# A two-helix minibinder on petunia chalcone–flavanone isomerase B

The starting design was a 66-residue minibinder that laid two helices across strands and loops of its target, chalcone–flavanone isomerase B from Petunia hybrid­a. All structures and effects on binding described here came from computational prediction, and none was measured in a laboratory.

Target sequence: MSPSVSVTKVQVENYVFPPTVKPPASTKTLFLGGAGHRGLDVEGKFVKFTVIGVYLEESAVQFLAPKWKGKSAEELIHSVDFFRDIVTGPFEKFTRVRFILPLTGKQFSEKVAENCVAHWKATGTYSDAGSRAIEKFLNVVKSETFLPGASILFTQSPLGSLTISFTKDDSISEAGNAVIENKQFSEAVLETIIGEHGVSPAAKCSIAARMSELFKNSLF

Starting binder sequence: MTEKERELFELVQEFLKVKPMLRFLREFMKESGMEDDEDLRKIRDKIKEKLNKLTDEINEFQEEMQ

Backbone model:
């Protein structure tokens, strides 16, 4: 019997992210890497739109530890490469985006698409296949309405598929609503949350602190 | 959709409409060398005031829903 990863739940605003989850369309139980809010700074006031939880397959700890064990949380927070290794690592990821403020699916998905394109342009990796994946993503999401408490869920397979799911409450469905078969897009979605210009510095801080502690207990 | 959810939704829609107006106007004033123009400053300040009011209303609404 292999040791399992053990982590605590995280409360962000009035929402709790449990320590483990079985994502839609997945056979695996993932642990909570970290969670944080996402919002906008408006004229010196902050408006929180969503809370985001990022879950990782247990193998992520063993995969990341050789390079990152021994780094402090502060060192990890400031390392672009640390988060890039999470985004591109050969393990499953799951992201729950839970809405505090209501948005249309069109508003949400267009912002995600804009950020993905900006990332690909900045890295010189924009492609026709990526553009087609974005069009499918927009079509899947545009007709949704995300009221407070609703979620969009992203299951990221290490084989390069992205499963998209919707919920209106705390639940997590067993099946996804759509699948996009594009590794570049699947990675870009998470990159835009926790990457170099990611929209949730709070989630990045949470992940860095929690992973630093997990690496201390790693046998590697 | 409940009446409270509809009211919050409408506040957020107005906020999302107004926010880019301020960014655009600031960029226009900077790029045109008109940062000191009194008429444009008045328009900018009215947009800022509206945006601040919407932000306060949204944050107050969220506190009430918690």
């Amino acid at each position: 019997m292999s040791p399992s990863v053990s982590v605590t739940k995280v409360q962000v605003e009035n929402y709790v992210f449990p320590p483990t989850v079985k994502p839609p369309a997945s056979t695996k139980t993932l642990f909570l890497g970290g969670a944080g809010h996402r919002g906008l700074d408006v004229e010196g006031k902050f408006v929180k739109f969503t809370v985001i939880g990022v879950y990782l397959e247990e193998s992520a700890v063993q995969f990341l530890a050789p390079k990152w064990k021994g780094k402090s949380a502060e060192e990890l927070i400031h390392s672009v490469d640390f988060f890039r290794d999470i985004v591109t690592g050969p393990f499953e990821k799951f992201t729950r985006v839970r809405f505090i403020l209501p948005l249309t699916g069109k508003q949400f998905s267009e912002k995600v698409a804009e950020n993905c394109v900006a990332h690909w342009k900045a890295t010189g990796t924009y492609s026709d296949a990526g553009s087609r994946a974005i069009e499918k993503f927009l079509n899947v999401v545009k007709s949704e309405t995300f009221l407070p408490g609703a979620s969009i869920l992203f299951t990221q397979s290490p084989l390069g598929s992205l499963t998209i799911s919707f919920t209106k409450d705390d639940s997590i469905s067993e099946a996804g609503n759509a699948v996009i078969e594009n590794k570049q897009f699947s990675e870009a979605v998470l990159e835009t949350i926790i990457g170099e210009h990611g929209v949730s510095p709070a989630a990045k801080c949470s992940i860095a602190a929690r992973m630093s502690e997990l690496f201390k207990n790693s046998l590697f | 959709m409940t009446e409270k959810e509809r009211e919050l939704f409408e506040l957020v829609q107005e906020f999302l409409k107004v926010k880019p107006m301020l960014r655009f106007l600031r960029e226009f004033m900077k790029e045109s060398g008109m940062e000191d123009d009194e008429d444009l400053r008045k328009i900018r300040d009215k947009i800022k005031e509206k945006l601040n009011k919407l932000t306060d209303e949204i944050n107050e609404f969220q506190e009430e829903m918690q």

Along the binder's first helix, Leu8 and Val12 rested on target Leu101 and Pro102, Phe9 lay against target Pro102 and Thr104, and Gln13 hydrogen-bonded to target Gln107. Binder Phe15, Leu16 and Lys19 covered a second nonpolar patch, formed by the target's Leu40, Val42, Val47 and Phe49.

From the second helix, Leu51 met target Val42, Thr55 met target Lys45 and Val47, and Ile58 and Gln62 met target Leu101. Salt bridges joined binder Arg26 to target Glu43 and binder Asp56 to target Lys45. A script chose the binder mutations, and each mutant was built on the running best and compared with it.

## The Leu101 loop and the chain ends

The first mutant, Leu8→Phe/Leu22→Phe/Glu64→Ile, had a weaker modelled interaction and was set aside. Binder Phe8 kept the leucine's contacts and added target Pro148, while Phe22 stayed against target Glu43 and position 64 had no steady partner. However, binder Val12 lost target Leu101 and binder Phe15 lost target Val47, which may have outweighed the gain.

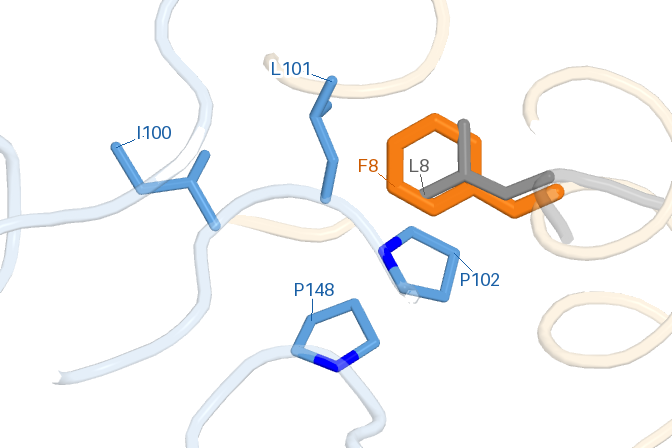
Leu8→Phe beside target Ile100, Leu101, Pro102 and Pro148, with the old side chain gray, the new one orange and target residues blue. These views use one predicted model apiece and draw its polar contacts as dashes; the discussion ignores those that don't recur across predictions.

Met1→Leu/Gln66→Asn left the modelled interaction about as strong as before and was not kept. Leucine lay on target Leu147 as methionine had, a like-for-like nonpolar exchange. At the binder's other end, the shorter amide added a hydrogen bond to target Asn14 without evident benefit.

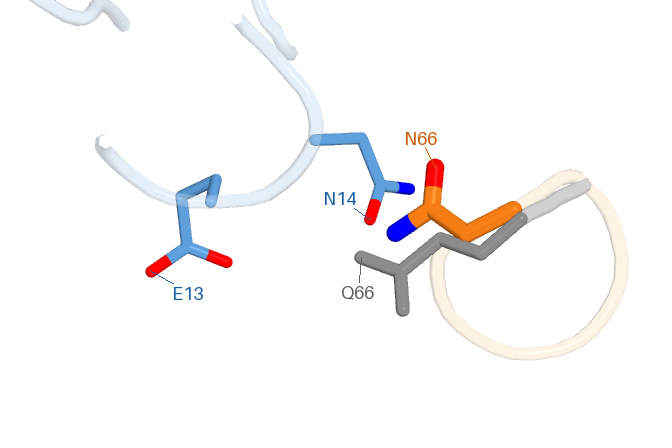
Gln66→Asn with target Glu13 and Asn14.

With Leu22→Asp/Leu51→Ile/Gln62→Met, the modelled interaction hardly changed, and the starting design stayed in place. Binder Asp22 let go of target Glu43, as did the Arg26 salt bridge, although binder Asn52 gained a hydrogen bond there. Ile51 only grazed target Val42. Met62 kept target Leu101 but gave up Ile100 and a hydrogen bond to the target's Lys48 backbone, suggesting that these contacts were dispensable or compensated.

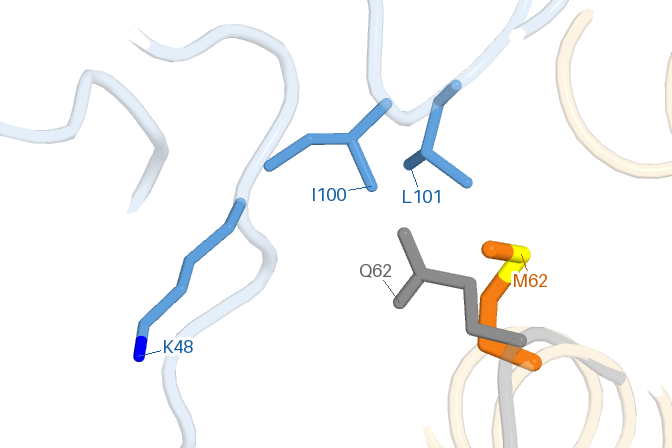
Gln62→Met with target Lys48, Ile100 and Leu101.

## The middle of the helical face

Thr55→Glu/Ile58→Tyr made the modelled interaction much weaker and was discarded. Binder Glu55 formed a salt bridge with target Lys45 but lost Val47, and Tyr58 reached target Ile100 as well as Leu101. Meanwhile binder Met1, Leu8 and Phe15 lost target Leu147, Leu101 and Val42, respectively. Larger side chains on the second helix may have disturbed the seating of the first.

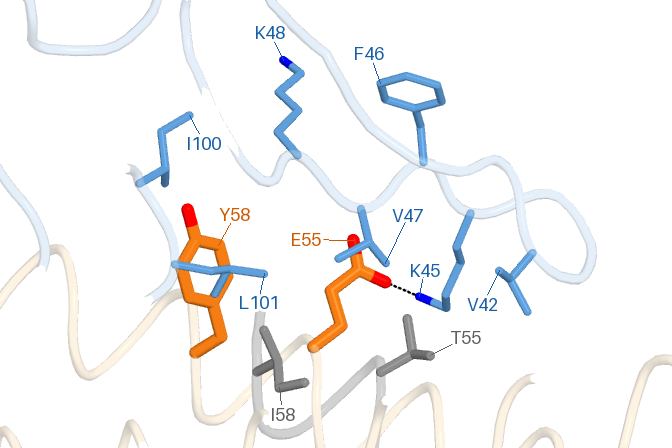
Thr55→Glu/Ile58→Tyr among target residues including Lys45, Val47, Ile100 and Leu101.

For Gln13→Ile/Asn52→Glu/Ile58→Trp, the modelled interaction was also far weaker, and the mutant was dropped. The binder could not be placed reliably, so its new contacts were unknown. Isoleucine could not supply the side-chain hydrogen bond to target Gln107, tryptophan may have crowded target Leu101, and glutamate replaced a residue close to the target's acidic Glu43. Any of these could have contributed.

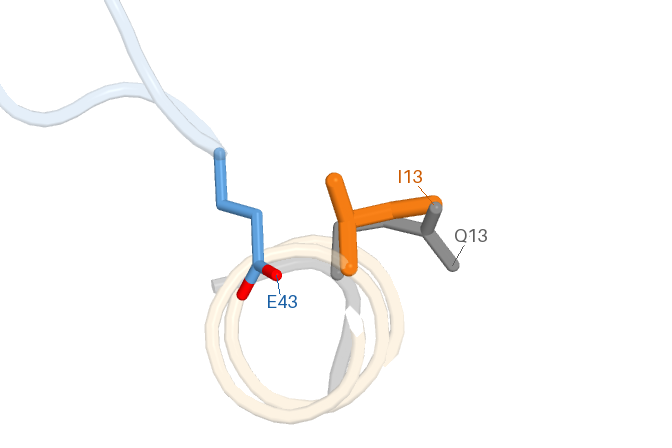
Gln13→Ile with target Glu43, the old binder laid onto the new pose.

## Around Ile100, Pro102 and Pro148

Leu8→Phe/Lys48→Arg produced no clear change in the modelled interaction and was not adopted. Arginine lay against target Glu43 just as lysine had. Binder Phe8 again reached target Pro148, and Phe9 gained target Thr145, but binder Val12, Phe15 and Lys19 each lost some packing, possibly cancelling the gains.

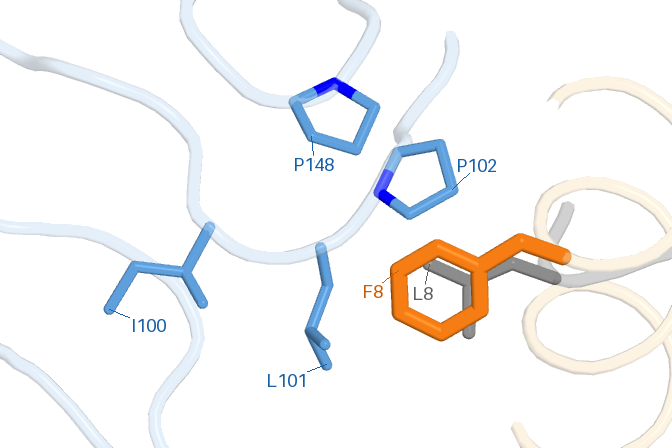
Leu8→Phe with target Leu101, Pro102 and Pro148.

Leu8→Phe/Asn59→Ile likewise left the modelled interaction level, and the running best stood. The contacts with target Pro148 and Thr145 reappeared, while binder Phe15 and Leu16 came away from target Phe49, and Phe15 from Val47 too. Position 59 stayed marginal, brushing target Lys45 instead of Phe46 and Val47.

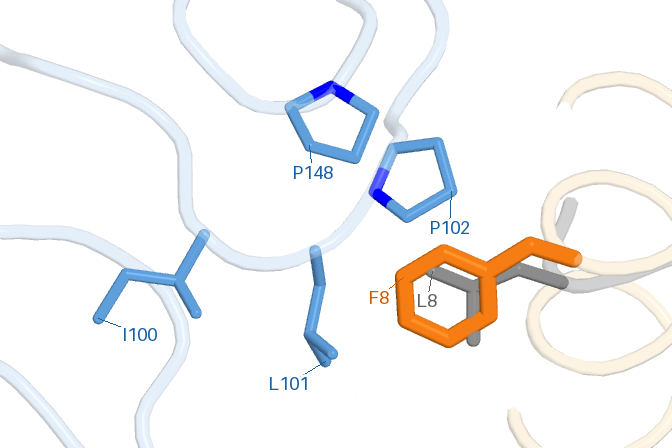
Leu8→Phe against target Ile100, Leu101, Pro102 and Pro148.

With Leu8→Phe/Lys53→Glu/Gln62→Ala, the modelled interaction got stronger, and this mutant became the running best. Binder Phe8 spanned target Leu101, Pro102 and Pro148, a plausible fit because aromatic rings stack well against proline. Ala62 gave up the hydrogen bond to the target's Lys48 backbone and only skimmed Ile100 and Leu101. Position 53 had no steady contact before or after, and packing on target Val47 and Phe49 was again lost. Since Phe8 had brought no advantage in earlier combinations, the smaller residue at 62 or the charge reversal at 53 probably contributed.

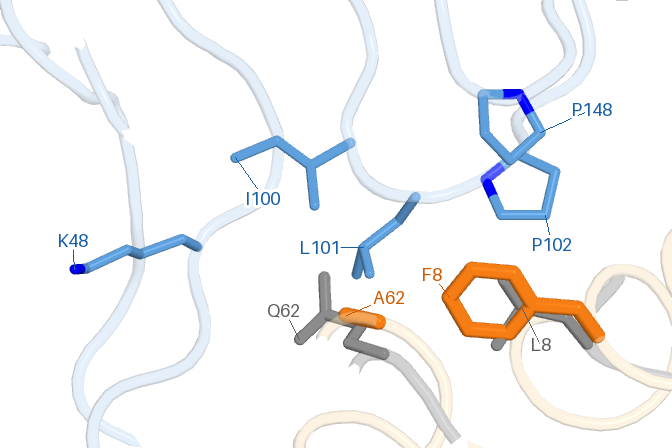
Leu8→Phe/Gln62→Ala with target Lys48, Ile100, Leu101, Pro102 and Pro148.

Pro20→Gly/Ser32→Asn made the modelled interaction slightly stronger, and both mutations were carried forward. Neither position had a steady partner on the target in either design, so the contacts did not explain the gain. Removing a proline may have relaxed the first helix.

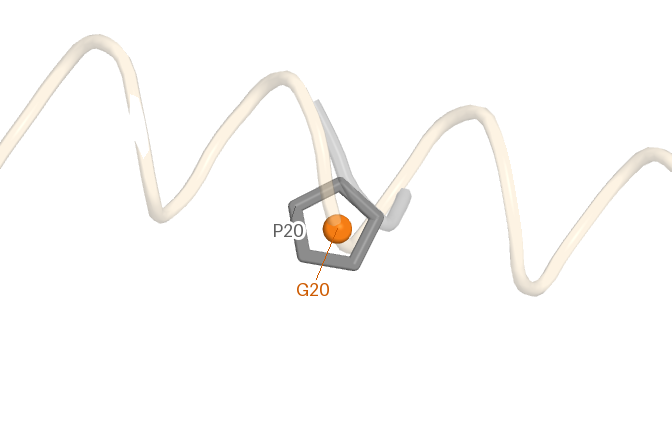
Pro20→Gly, with no target residue near enough to be drawn.

## The two nonpolar patches and the Glu43 edge

Phe8→Trp/Leu51→Trp/Thr55→Tyr greatly weakened the modelled interaction and was rejected. The original side chains had lain on the target's Leu101–Pro102–Pro148 surface, Val42 and Lys45, respectively. With all three enlarged, the prediction found no dependable arrangement of the complex. Crowding was a likely cause, though it could not be assigned to one position.

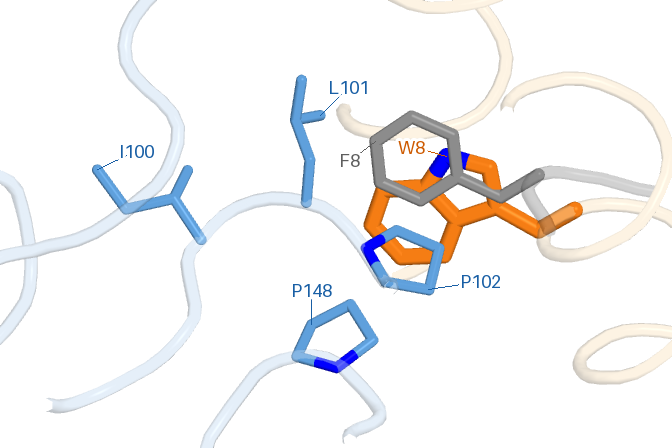
Phe8→Trp with target Ile100, Leu101, Pro102 and Pro148.

After Lys19→Phe/Arg26→Glu/Ile58→Val, the modelled interaction was much the same, and the running best was retained. Binder Phe19 settled on target Leu40 and Val42, which lysine had only skimmed, and Val58 still reached target Leu101. Binder Phe15 regained target Val47. Glu26, however, replaced the salt bridge to target Glu43 with a pairing of like charges, and binder Arg23 came near target Lys111. Better packing and poorer electrostatics may have balanced out.

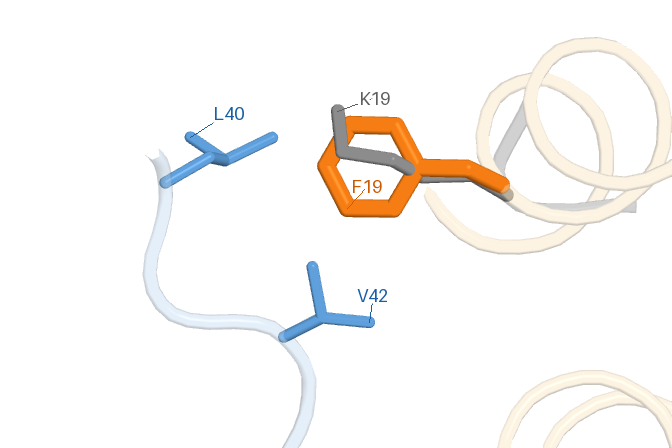
Lys19→Phe with target Leu40 and Val42.

Lys19→Leu/Asn59→Ile made the modelled interaction neither clearly stronger nor weaker and was left behind. Leucine, like lysine, made only glancing contact with target Leu40 and Val42. Ile59 removed a hydrogen bond that Asn59 made to the target's Phe46 backbone in the running best. New packing of binder Phe9 on target Thr145 and binder Met65 on target Pro148 perhaps made up for it.

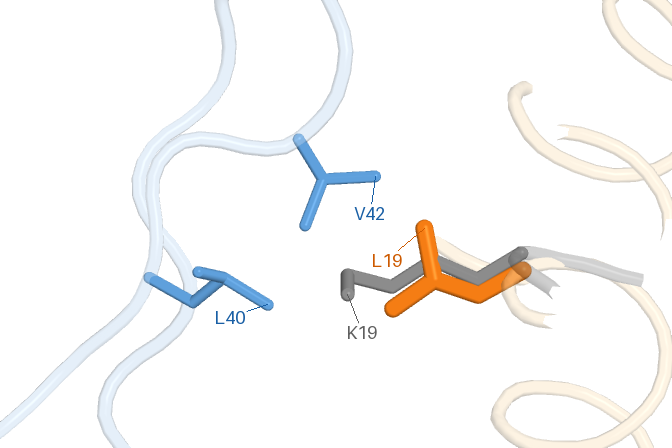
Lys19→Leu with target Leu40 and Val42.

The mutant Phe8→Met/Phe9→Lys/Leu51→Asn had a far weaker modelled interaction and went no further. No trustworthy placement emerged. Both aromatic rings over target Pro102 were gone, one replaced by a charged group, and a polar amide had replaced the leucine on target Val42. Losing nonpolar cover on both patches at once probably accounted for the result.

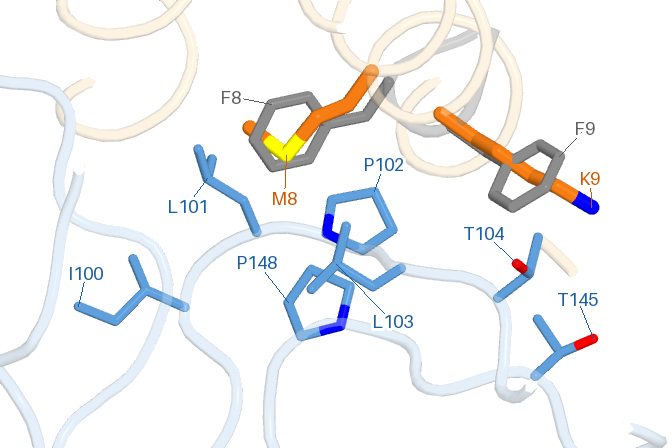
Phe8→Met/Phe9→Lys with target residues including Leu101, Pro102, Thr104 and Pro148.

Glu3→Lys/Leu22→Phe had little effect on the modelled interaction and was not retained. Binder position 3 made no lasting contact with either charge. Phenylalanine lay against target Glu43 as leucine had, finding no additional partner.

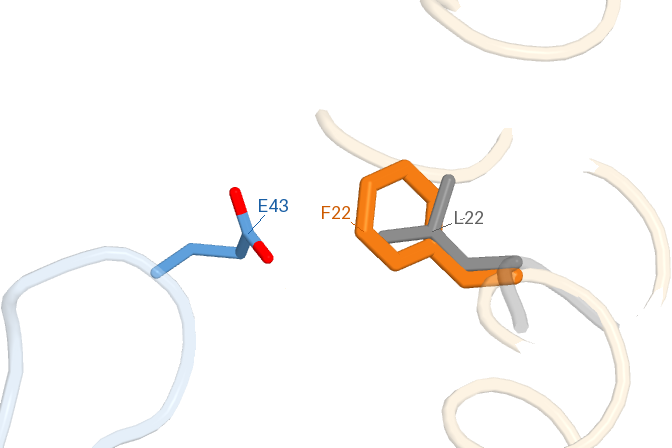
Leu22→Phe with target Glu43.

With Phe8→Tyr/Lys19→Arg/Asn59→Gln, the modelled interaction got much weaker, so the running best remained. Binder Tyr8 touched the same target residues as phenylalanine, Arg19 stayed peripheral, and Gln59 lost the hydrogen bond to target Phe46. Binder Phe9 and Phe15 even gained packing, so the contacts explained the drop poorly. Because Ile59 had lost the same hydrogen bond without a net penalty, one suspect was the tyrosine hydroxyl, which can be costly to bury against a nonpolar surface.

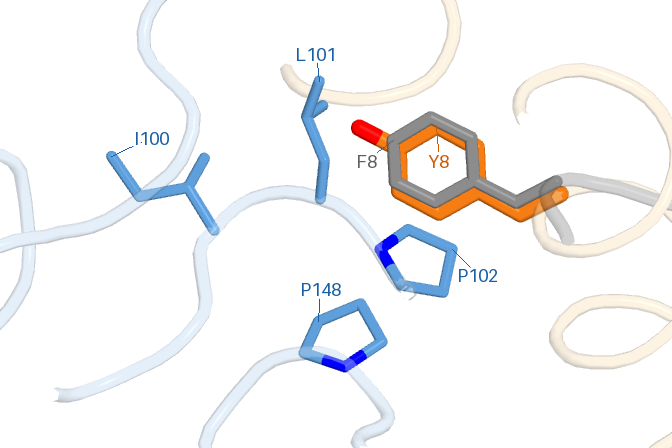
Phe8→Tyr with target Ile100, Leu101, Pro102 and Pro148.

## The strands bearing Val42 and Val47

Phe15→Trp/Lys19→Leu/Arg26→Lys left the modelled interaction essentially unchanged and was not taken forward. Where binder Phe15 had met only target Val42, tryptophan also covered Val47, Phe49 and Leu101. Binder Leu19 stayed at the fringe, and Lys26 preserved the salt bridge to target Glu43. Broader contact did not translate into stronger predicted binding here.

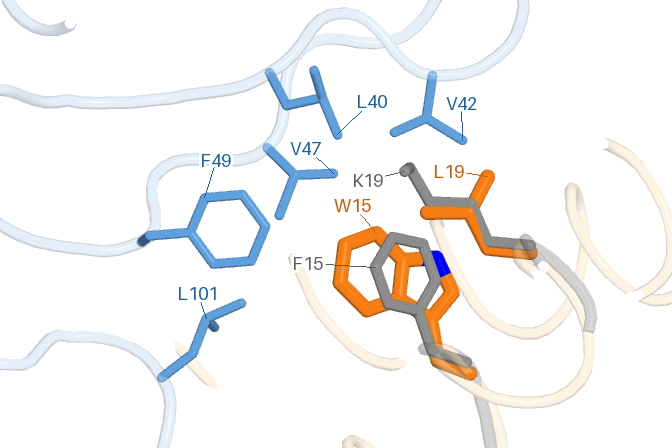
Phe15→Trp/Lys19→Leu with target Leu40, Val42, Val47, Phe49 and Leu101.

Leu22→Phe/Arg26→Lys/Ile58→Val strengthened the modelled interaction and gave a new running best. Each position kept its partner: Phe22 lay on target Glu43, Lys26 formed a salt bridge with it, and Val58 met target Leu101. The gains appeared elsewhere, as binder Phe15 recovered target Val47 and binder Lys19 closed onto target Val42. The Val47 contact had also returned in the earlier Val58 mutant, hinting that the smaller residue let the helices settle. Yet each mutation had appeared before without a net gain, so none could take the credit alone.

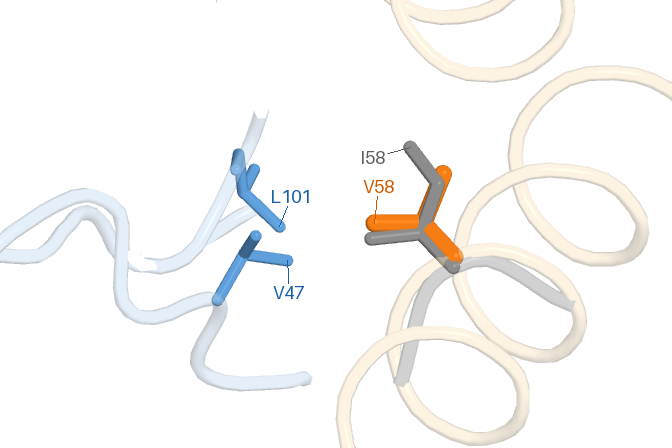
Ile58→Val with target Val47 and Leu101.

For Lys19→Leu/Asn59→Ile/Ala62→Ser, the modelled interaction held roughly steady, and the mutations were not kept. Binder Leu19 loosened the contact with target Val42, while Ile59 exchanged the hydrogen bond to target Phe46 for packing on Val47. Ser62, like alanine, scarcely reached target Ile100 and Leu101. These small exchanges apparently evened out.

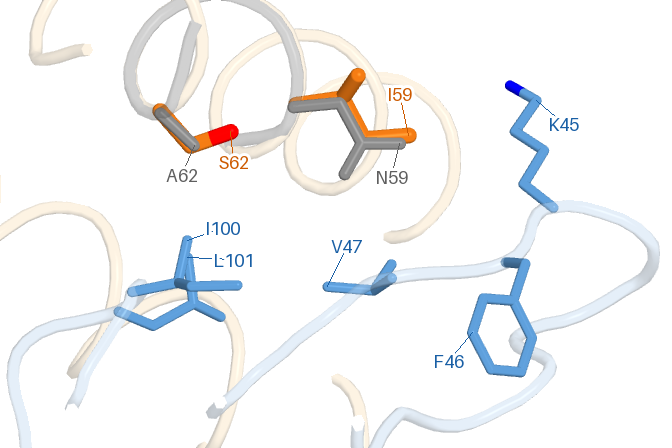
Asn59→Ile/Ala62→Ser with target Lys45, Phe46, Val47, Ile100 and Leu101.

## The interface as a whole

The best design overall carried Leu8→Phe/Pro20→Gly/Leu22→Phe/Arg26→Lys/Ser32→Asn/Lys53→Glu/Ile58→Val/Gln62→Ala. Its modelled interaction was far stronger than that of the starting design, and its interface was predicted with confidence.

Final binder sequence: MTEKEREFFELVQEFLKVKGMFRFLKEFMKENGMEDDEDLRKIRDKIKEKLNELTDEVNEFAEEMQ

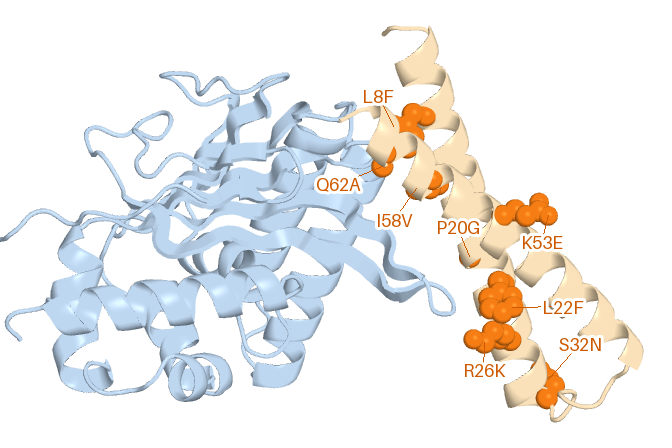
The final complex, with the target pale blue, the binder pale orange and side chains that differ from the start as orange spheres.

The predictions favored nonpolar cover of two target patches. Binder Phe8, Phe9, Val12 and Val58 covered the region around target Leu101 and Pro102, with Phe8 extending to Pro148. Binder Phe15, Leu16 and Leu51 covered target Val42, Val47 and Phe49. On the second helix, the favored side chains were compact: threonine at 55, valine at 58 and alanine at 62.

Around these patches, the favored design paired binder Lys26 and Lys48 with target Glu43, set binder Phe22 against the same residue, and paired binder Asp56 with target Lys45. Binder Gln13 and Asn59 hydrogen-bonded to target Gln107 and the Phe46 backbone, although the polar contacts at 26 and 59 could be traded away in some combinations.

The predictions disfavored combinations that put tyrosine or tryptophan at binder positions 8, 55 or 58, tryptophan at 51, or polar residues at 9 and 51. None of these mutations was tested alone, but together they suggested a target best matched by nonpolar side chains of closely fitting size, with charged groups at the rim.